# Redesigning a minibinder for a DUF7674 protein

The target is a DUF7674 domain-containing protein from Bacillales.

Target sequence: MDYNNVVQKMLKVIPEVTPLYEKELEWWDEILPHIVFGDVVNPYIIRLLREGNDEQIAKNVFNFLEEMAICSDEKVHEILAVTVLEQLGDDPTILEEARRYMGNETKKISDEVEKGWGR

Starting binder: MTEEEKEFLKRAQKALEEAKSPKVKRMILQILRMMKEVIKSGSENDIEQLVNLALMLIEIVEEEQ

The predicted pose of the binder on its target:
């Protein structure tokens, strides 16, 4: 996994967001991964956590986030911290639910993000 | 979306890519999201609002320098 393939790999984990991803591409000639995760992936994750209907999909998503956390690409780490985990922390109830699925390295980054915002 | 509106988004995305600090990247992401909302609204003065957002973006980028 690296910065160049992280979006395509995530779309394989949650292929049901592909129509929204394709609609998002209409805004951009070239889209940055931060935008895909922020505007396509994150709304889907937040809905999964809020509804609680698809535990296996949530497990699969958070296993992928753990792969992002352990990979060697610092740009992938930035997407996870700056865009994904930062936004999950906006709602304490959503973050509490998310932490039930987080792997160890994802949790460490989440703790750092939350400390950085004083929340 | 007009070509002029697209140019605002393109420049903001380039600034996001070039930013070095996480806090600056987050601020740019917020400005990008606001630009998209302005364009989606179909407001008659969307170019004026986009210019104001672009000025905020420039200030943020210049302070990182």
């Amino acid at each position: 996994m690296d910065y160049n393939n992280v979006v395509q790999k995530m779309l394989k984990v949650i292929p049901e967001v592909t129509p929204l991803y394709e609609k998002e591409l209409e805004w951009w000639d070239e889209i940055l991964p931060h935008i895909v995760f922020g505007d396509v992936v994150n709304p889907y994750i937040i809905r999964l956590l809020r509804e609680g209907n698809d535990e296996q999909i949530a497990k699969n998503v958070f296993n992928f986030l753990e792969e992002m956390a352990i990979c060697s690409d610092e740009k992938v780490h930035e997407i996870l911290a700056v865009t994904v985990l930062e936004q999950l922390g906006d709602d304490p109830t959503i973050l509490e639910e998310a932490r039930r699925y987080m792997g160890n390295e994802t949790k460490k980054i989440s703790d750092e993000v939350e400390k950085g915002w004083g929340r | 979306m007009t070509e002029e509106e697209k140019e605002f988004l393109k420049r903001a995305q380039k600034a996001l890519e070039e930013a070095k600090s996480p806090k600056v990247k987050r601020m740019i992401l917020q400005i990008l999201r606001m630009m998209k909302e302005v364009i989606k609204s179909g407001s008659e003065n969307d170019i004026e609002q986009l210019v104001n957002l672009a000025l905020m973006l420039i200030e943020i980028v210049e302070e990182e320098q």

Nothing here was tested in a lab, so every structure and every effect on binding is a model's prediction.

1. What happens when the binder takes K20→R/R33→K/K36→L/I39→W? Predicted affinity decreases, so the starting sequence remains the working design. On binder helix 2, L36 lies against target W27 and W28 but loses lysine's salt bridges to E24 and D39. K33 also gives up D39, hydrogen-bonding to target Q87 instead. Binder W39 still meets W27, and R20, in a loop, finds no steady partner. The lost charge pairs may be the cost, though no swap is isolated.

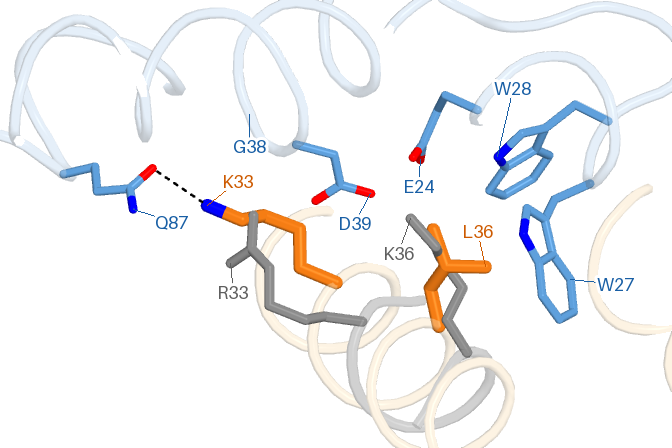
K36→L and R33→K with target E24, W27, W28 and D39, showing old side chains in gray, new ones in orange and target residues in blue. Throughout, dashed lines are the polar contacts of just the one model drawn; the discussion ignores those that don't recur across predictions.

2. What does K40→Q do on binder helix 2? The calculation sees little difference, and the swap is not kept. Glutamine rests against target W27 as lysine did, which suggests that this contact needs no positive charge.

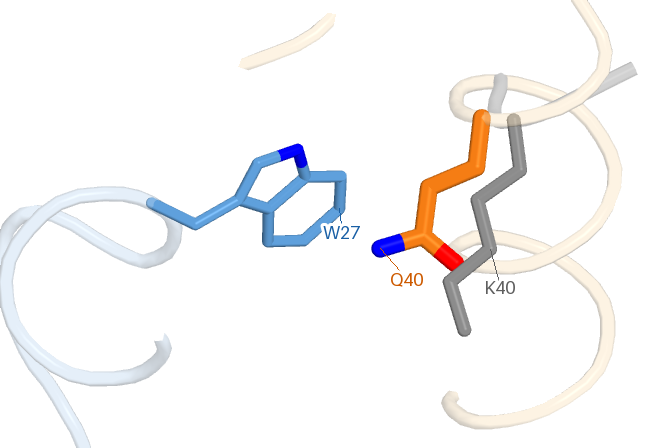
K40→Q beside target W27.

3. How does the binder fare with K36→N alone? It is less likely to bind, by the model. Asparagine touches target W28 and hydrogen-bonds to D39, but it is short and neutral, and lysine's salt bridges to E24 and D39 disappear. Binder K40 picks up E24, apparently without making up the loss. Lysine stays.

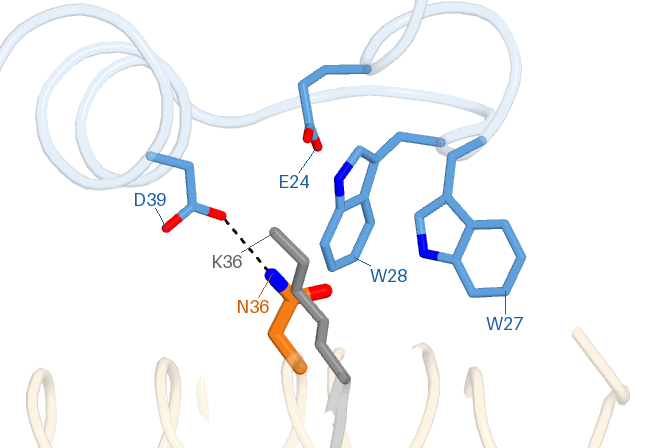
K36→N with target E24, W27, W28 and D39.

4. What about K25→I/K40→Q, both on binder helix 2? The pair performs about like the working design in silico and is left behind. I25 loses lysine's salt bridge to target E78 but lies against E78 and V82, while Q40 still meets W27. Added nonpolar contact may offset the lost charge pair here.

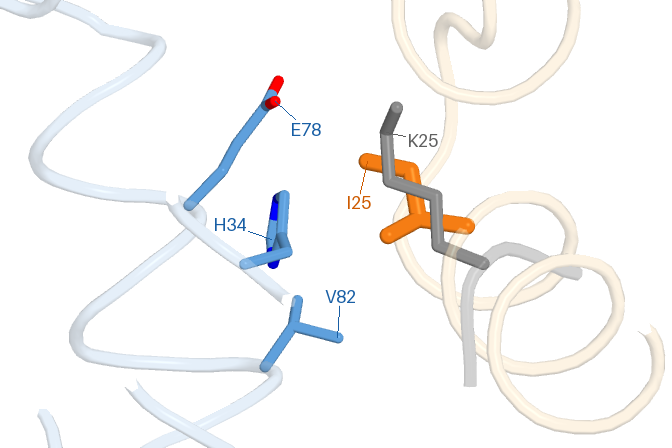
K25→I with target H34, E78 and V82.

5. How does M1→F/R26→Y/R33→Y/I39→Q change the binder? It is expected to reduce affinity and is dropped. Y26 covers target V82, E86 and W117, and Y33 hydrogen-bonds to the target backbone at H34 and G38, but the arginines' salt bridges to E86 and D39 are gone. Binder F1 and Q39 both stay on target W27. The blame cannot be pinned on any one swap.

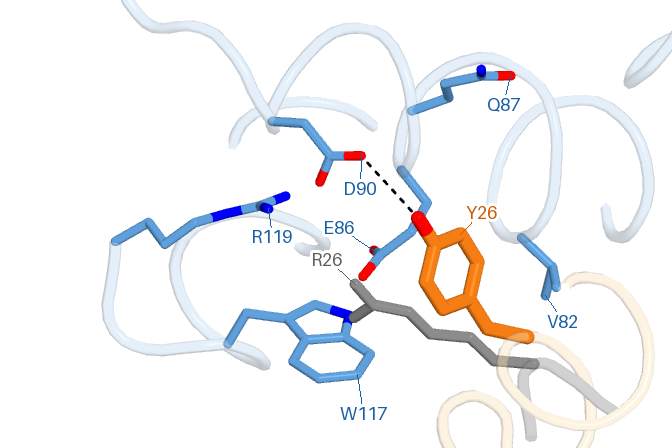
R26→Y with target V82, E86 and W117.

6. What comes of pairing L16→N on binder helix 1 with R33→Y? The calculation disfavors the pair, which is discarded. The model cannot place this binder reliably, so its new contacts are unknown. Leucine had sat against target L32 and I35, a greasy patch that probably suits polar asparagine poorly, but the arginine that paired with target D39 is removed too.

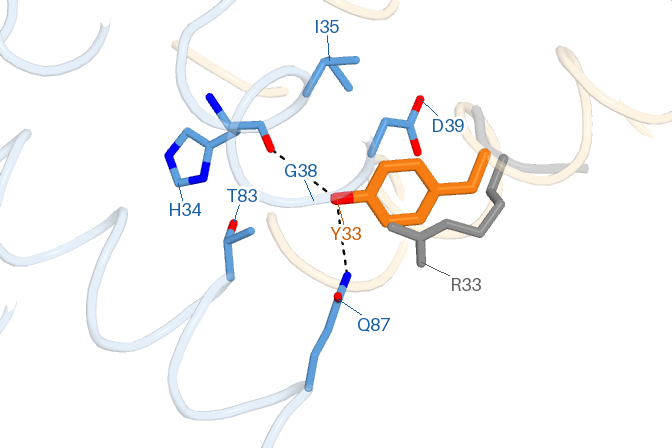
R33→Y with target H34, G38 and D39.

7. Where does R26→V/M56→I take the binder? Predicted affinity increases, and this becomes the working design. V26 gives up the salt bridge to target E86 but nestles against V82, E86 and W117. Nearby, binder K23 now reaches target W117 and the backbone of G116. A compact nonpolar side chain plausibly fits this spot well. Position 56, on helix 3, has no steady target contact before or after, though an indirect contribution remains possible.

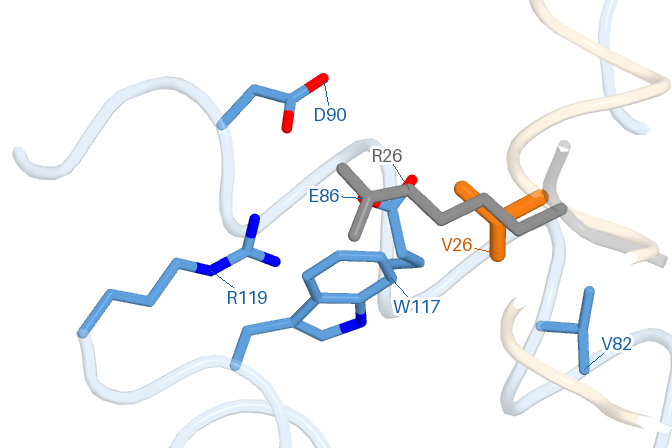
R26→V with target V82, E86 and W117.

8. What does K25→I do by itself in this new background? It underperforms in silico, so lysine stays. As in step 4, isoleucine touches target E78 and V82 without the salt bridge. This time binder K23 also loses its hydrogen bond to target G116, a bond the starting design never had. The price of a swap seems to depend on its surroundings.

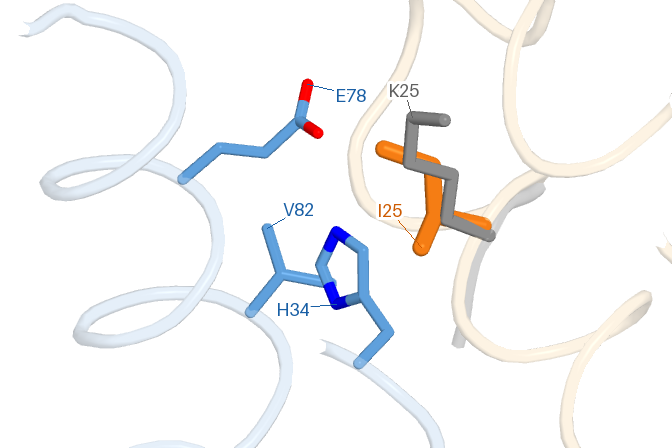
K25→I with target H34, E78 and V82.

9. How does K25→F/K36→S play out on binder helix 2? The design is far less likely to bind, by the model, and is set aside. No dependable bound arrangement emerges. The replaced lysines had paired with target E78, E24 and D39, so losing both plausibly strips away much of the electrostatic attraction.

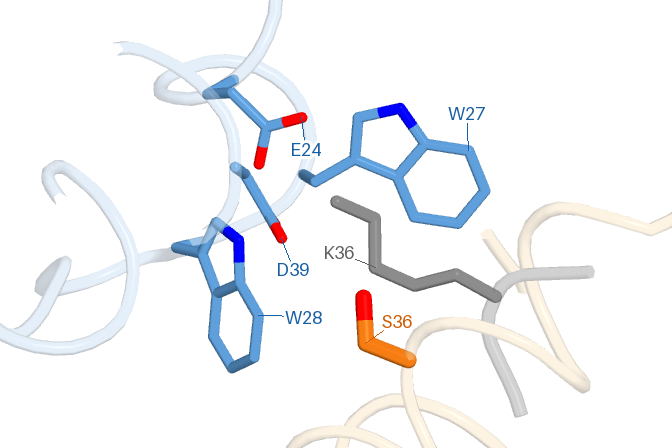
K36→S with target E24, W27 and D39.

10. What is the effect of Q13→V/V26→F on the binder? Predicted affinity decreases sharply, and neither swap is kept. On helix 1, V13 still touches target W28 and L32, but its side chain cannot make glutamine's hydrogen bonds to the backbone of target E30 and L32. F26 meets E86 and W117 while losing V82. Both missing hydrogen bonds and excess bulk are plausible causes.

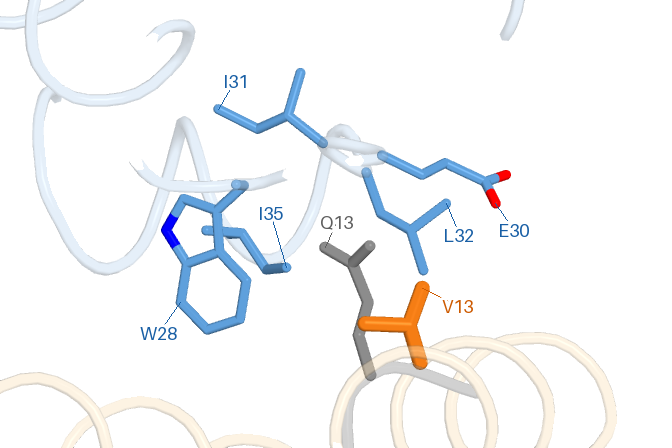
Q13→V with target W28, E30 and L32.

11. What if the binder carries E17→F/M27→F? The pair is disfavored by the calculation and dropped. On helix 1, F17 extends the contact with target L32 to Y3 and K75. On helix 2, F27 reaches target W117, where methionine had no steady partner. Binder K6 loses its salt bridge to target D29, but otherwise the contacts do little to explain the decline.

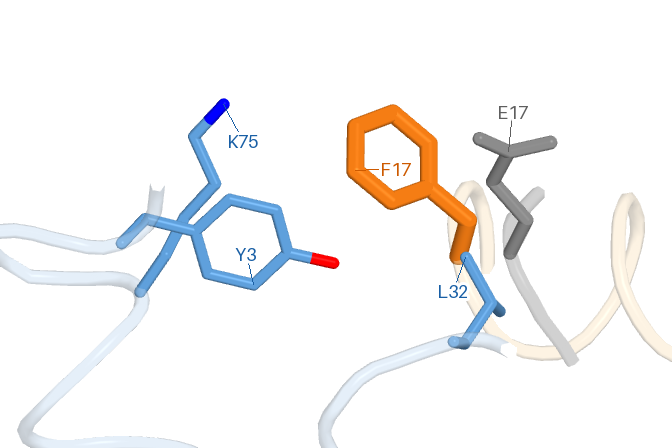
E17→F with target Y3, L32 and K75.

12. How about L32→I/R33→S, side by side on binder helix 2? This version outperforms in silico and becomes the working design. I32 touches target W28 and I35 as leucine did, while S33 abandons the salt bridge to D39 and finds no lasting replacement. The contacts don't account for the gain, but that bridge appears dispensable here.

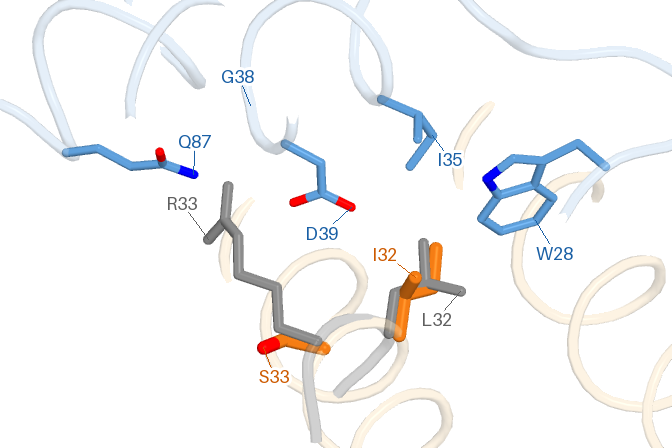
L32→I and R33→S with target W28, I35 and D39.

13. What follows from E17→Y/S33→R/E44→D/A54→L in the binder? The set is expected to enhance affinity, and all four swaps carry forward. Y17 lies against target L32, as glutamate did, and the returning R33 restores the salt bridge to D39. Positions 44 and 54, on helix 3, make no steady target contact either way. The ring or the charge pair could help, but the credit cannot be divided.

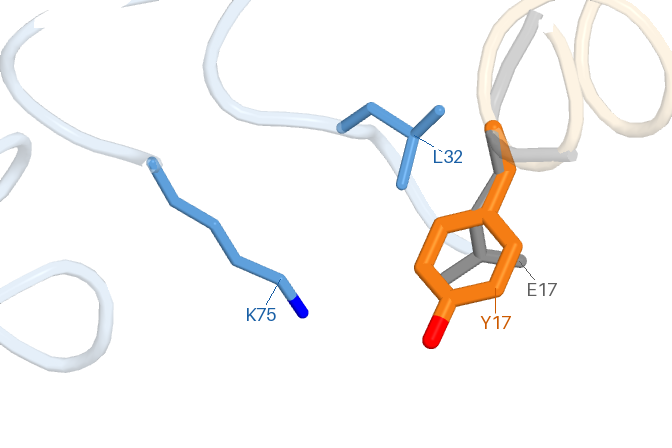
E17→Y with target L32 and K75.

14. How does the binder respond to L9→K/K25→R? Predicted affinity drops steeply, and the working design stands. On helix 1, K9 keeps target W27 and W28, adding a hydrogen bond to W27's backbone and a salt bridge to D29. R25 keeps the E78 bridge but trades V82 for H34. Meanwhile binder Q13 loses its hold on target I31 and the L32 backbone, and binder K23 leaves W117. The new polar contacts may come at the expense of the overall fit.

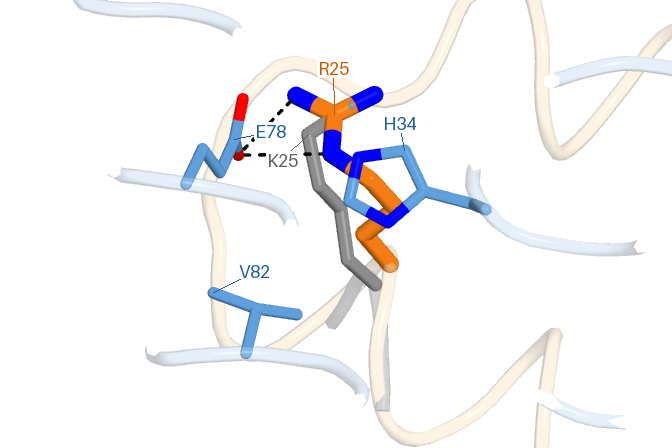
K25→R with target H34, E78 and V82.

15. What does R33→Q do alone? Predicted affinity is essentially unchanged, and the binder keeps arginine. Glutamine replaces the salt bridge with hydrogen bonds to target D39 and the backbone of G38, so a neutral polar side chain seems to serve about as well.

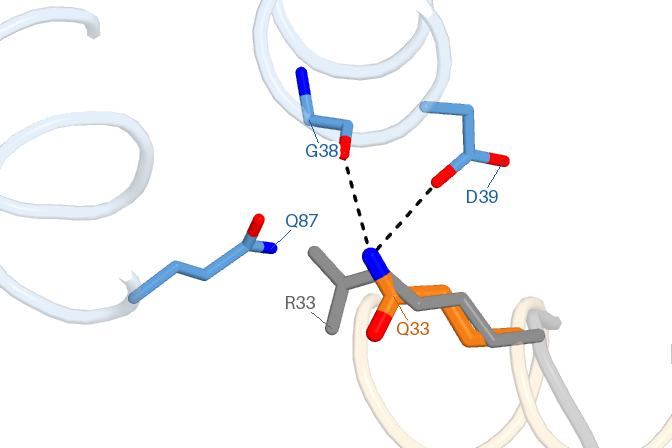
R33→Q with target G38, D39 and Q87.

16. And L29→K, in the middle of binder helix 2? The calculation favors it, making it the working design. Leucine touched target H34 and T83. Lysine still lies along T83 and adds hydrogen bonds to it and to the backbone of V82, probably satisfying polar groups that leucine could not. Elsewhere, binder Y17 gains a hydrogen bond to target K75, and binder R33 gains one to the G38 backbone.

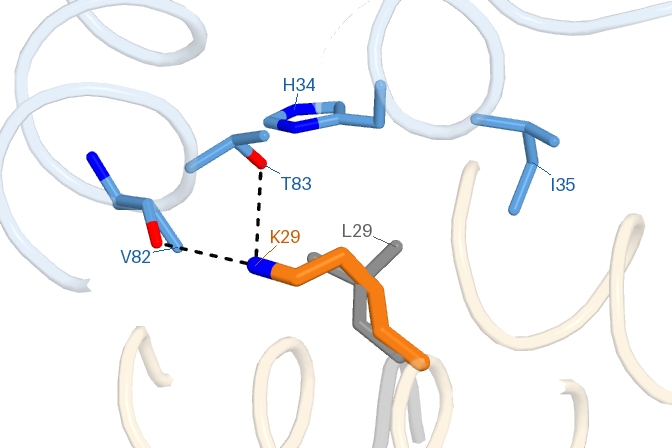
L29→K with target H34, V82 and T83.

17. What does K23→E/K40→Q do to binder helix 2? It is expected to reduce affinity greatly and is not kept. E23 only grazes target W117, where lysine had rested, while Q40 holds on to W27. Binder Y17 and P22 also lose contact with target L32 and V82, respectively. Since K40→Q made little difference in step 2, the charge reversal is the likelier cause: lysine suits an aromatic ring better than glutamate does, particularly on an acidic target.

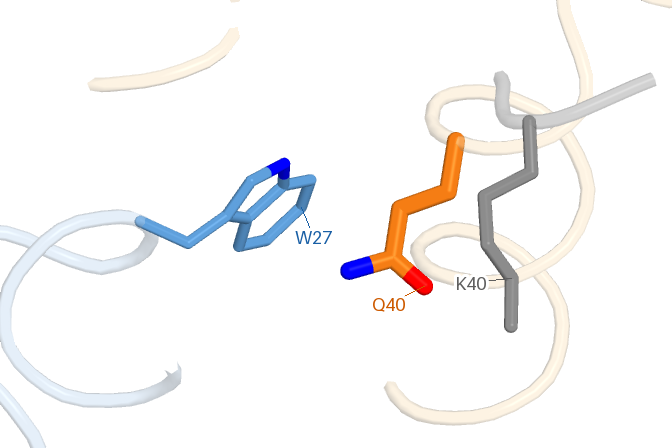
K40→Q beside target W27.

The best design overall comes from step 16 and far outperforms the start in silico, with a confidently predicted interface. It carries E17→Y/R26→V/L29→K/L32→I/E44→D/A54→L/M56→I.

Final binder: MTEEEKEFLKRAQKALYEAKSPKVKVMIKQIIRMMKEVIKSGSDNDIEQLVNLLLILIEIVEEEQ

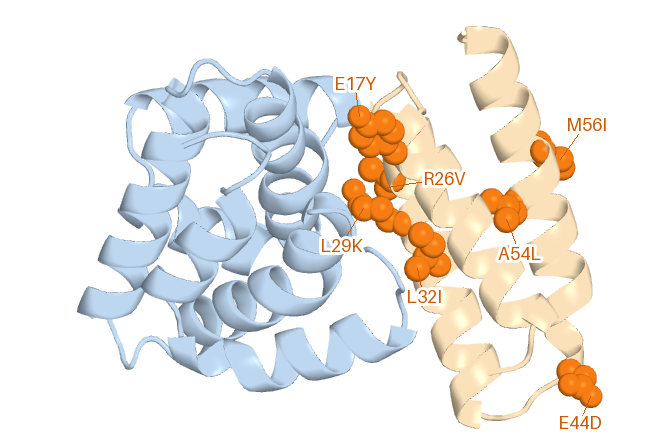
The final complex, with the target in pale blue, the binder in pale orange and side chains that differ from the start as orange spheres.

So what does this target want? The predictions favor nonpolar cover for target W27, W28, L32 and I35, supplied by binder L9, L16, I32 and I39. Beside them, binder Q13 hydrogen-bonds to the target backbone, and Y17 both touches target L32 and bonds to K75. Compact valine at binder position 26 suits the surface around target E86 and W117. Most of these preferences are inferred from grouped swaps.

Along binder helix 2, the predictions favor lysines: K36 for target E24 and D39, K25 for E78, K29 for T83 and the V82 backbone, and probably K23 for W117. Single swaps support the first three. Binder positions 33 and 40 are more forgiving, and each accepts glutamine.

The calculations argue against removing K36, making position 23 acidic, placing aromatic rings at 26, or giving up Q13 or the leucines at 9 and 16. Extra contacts alone are a poor guide, since designs that add them can still lose predicted affinity.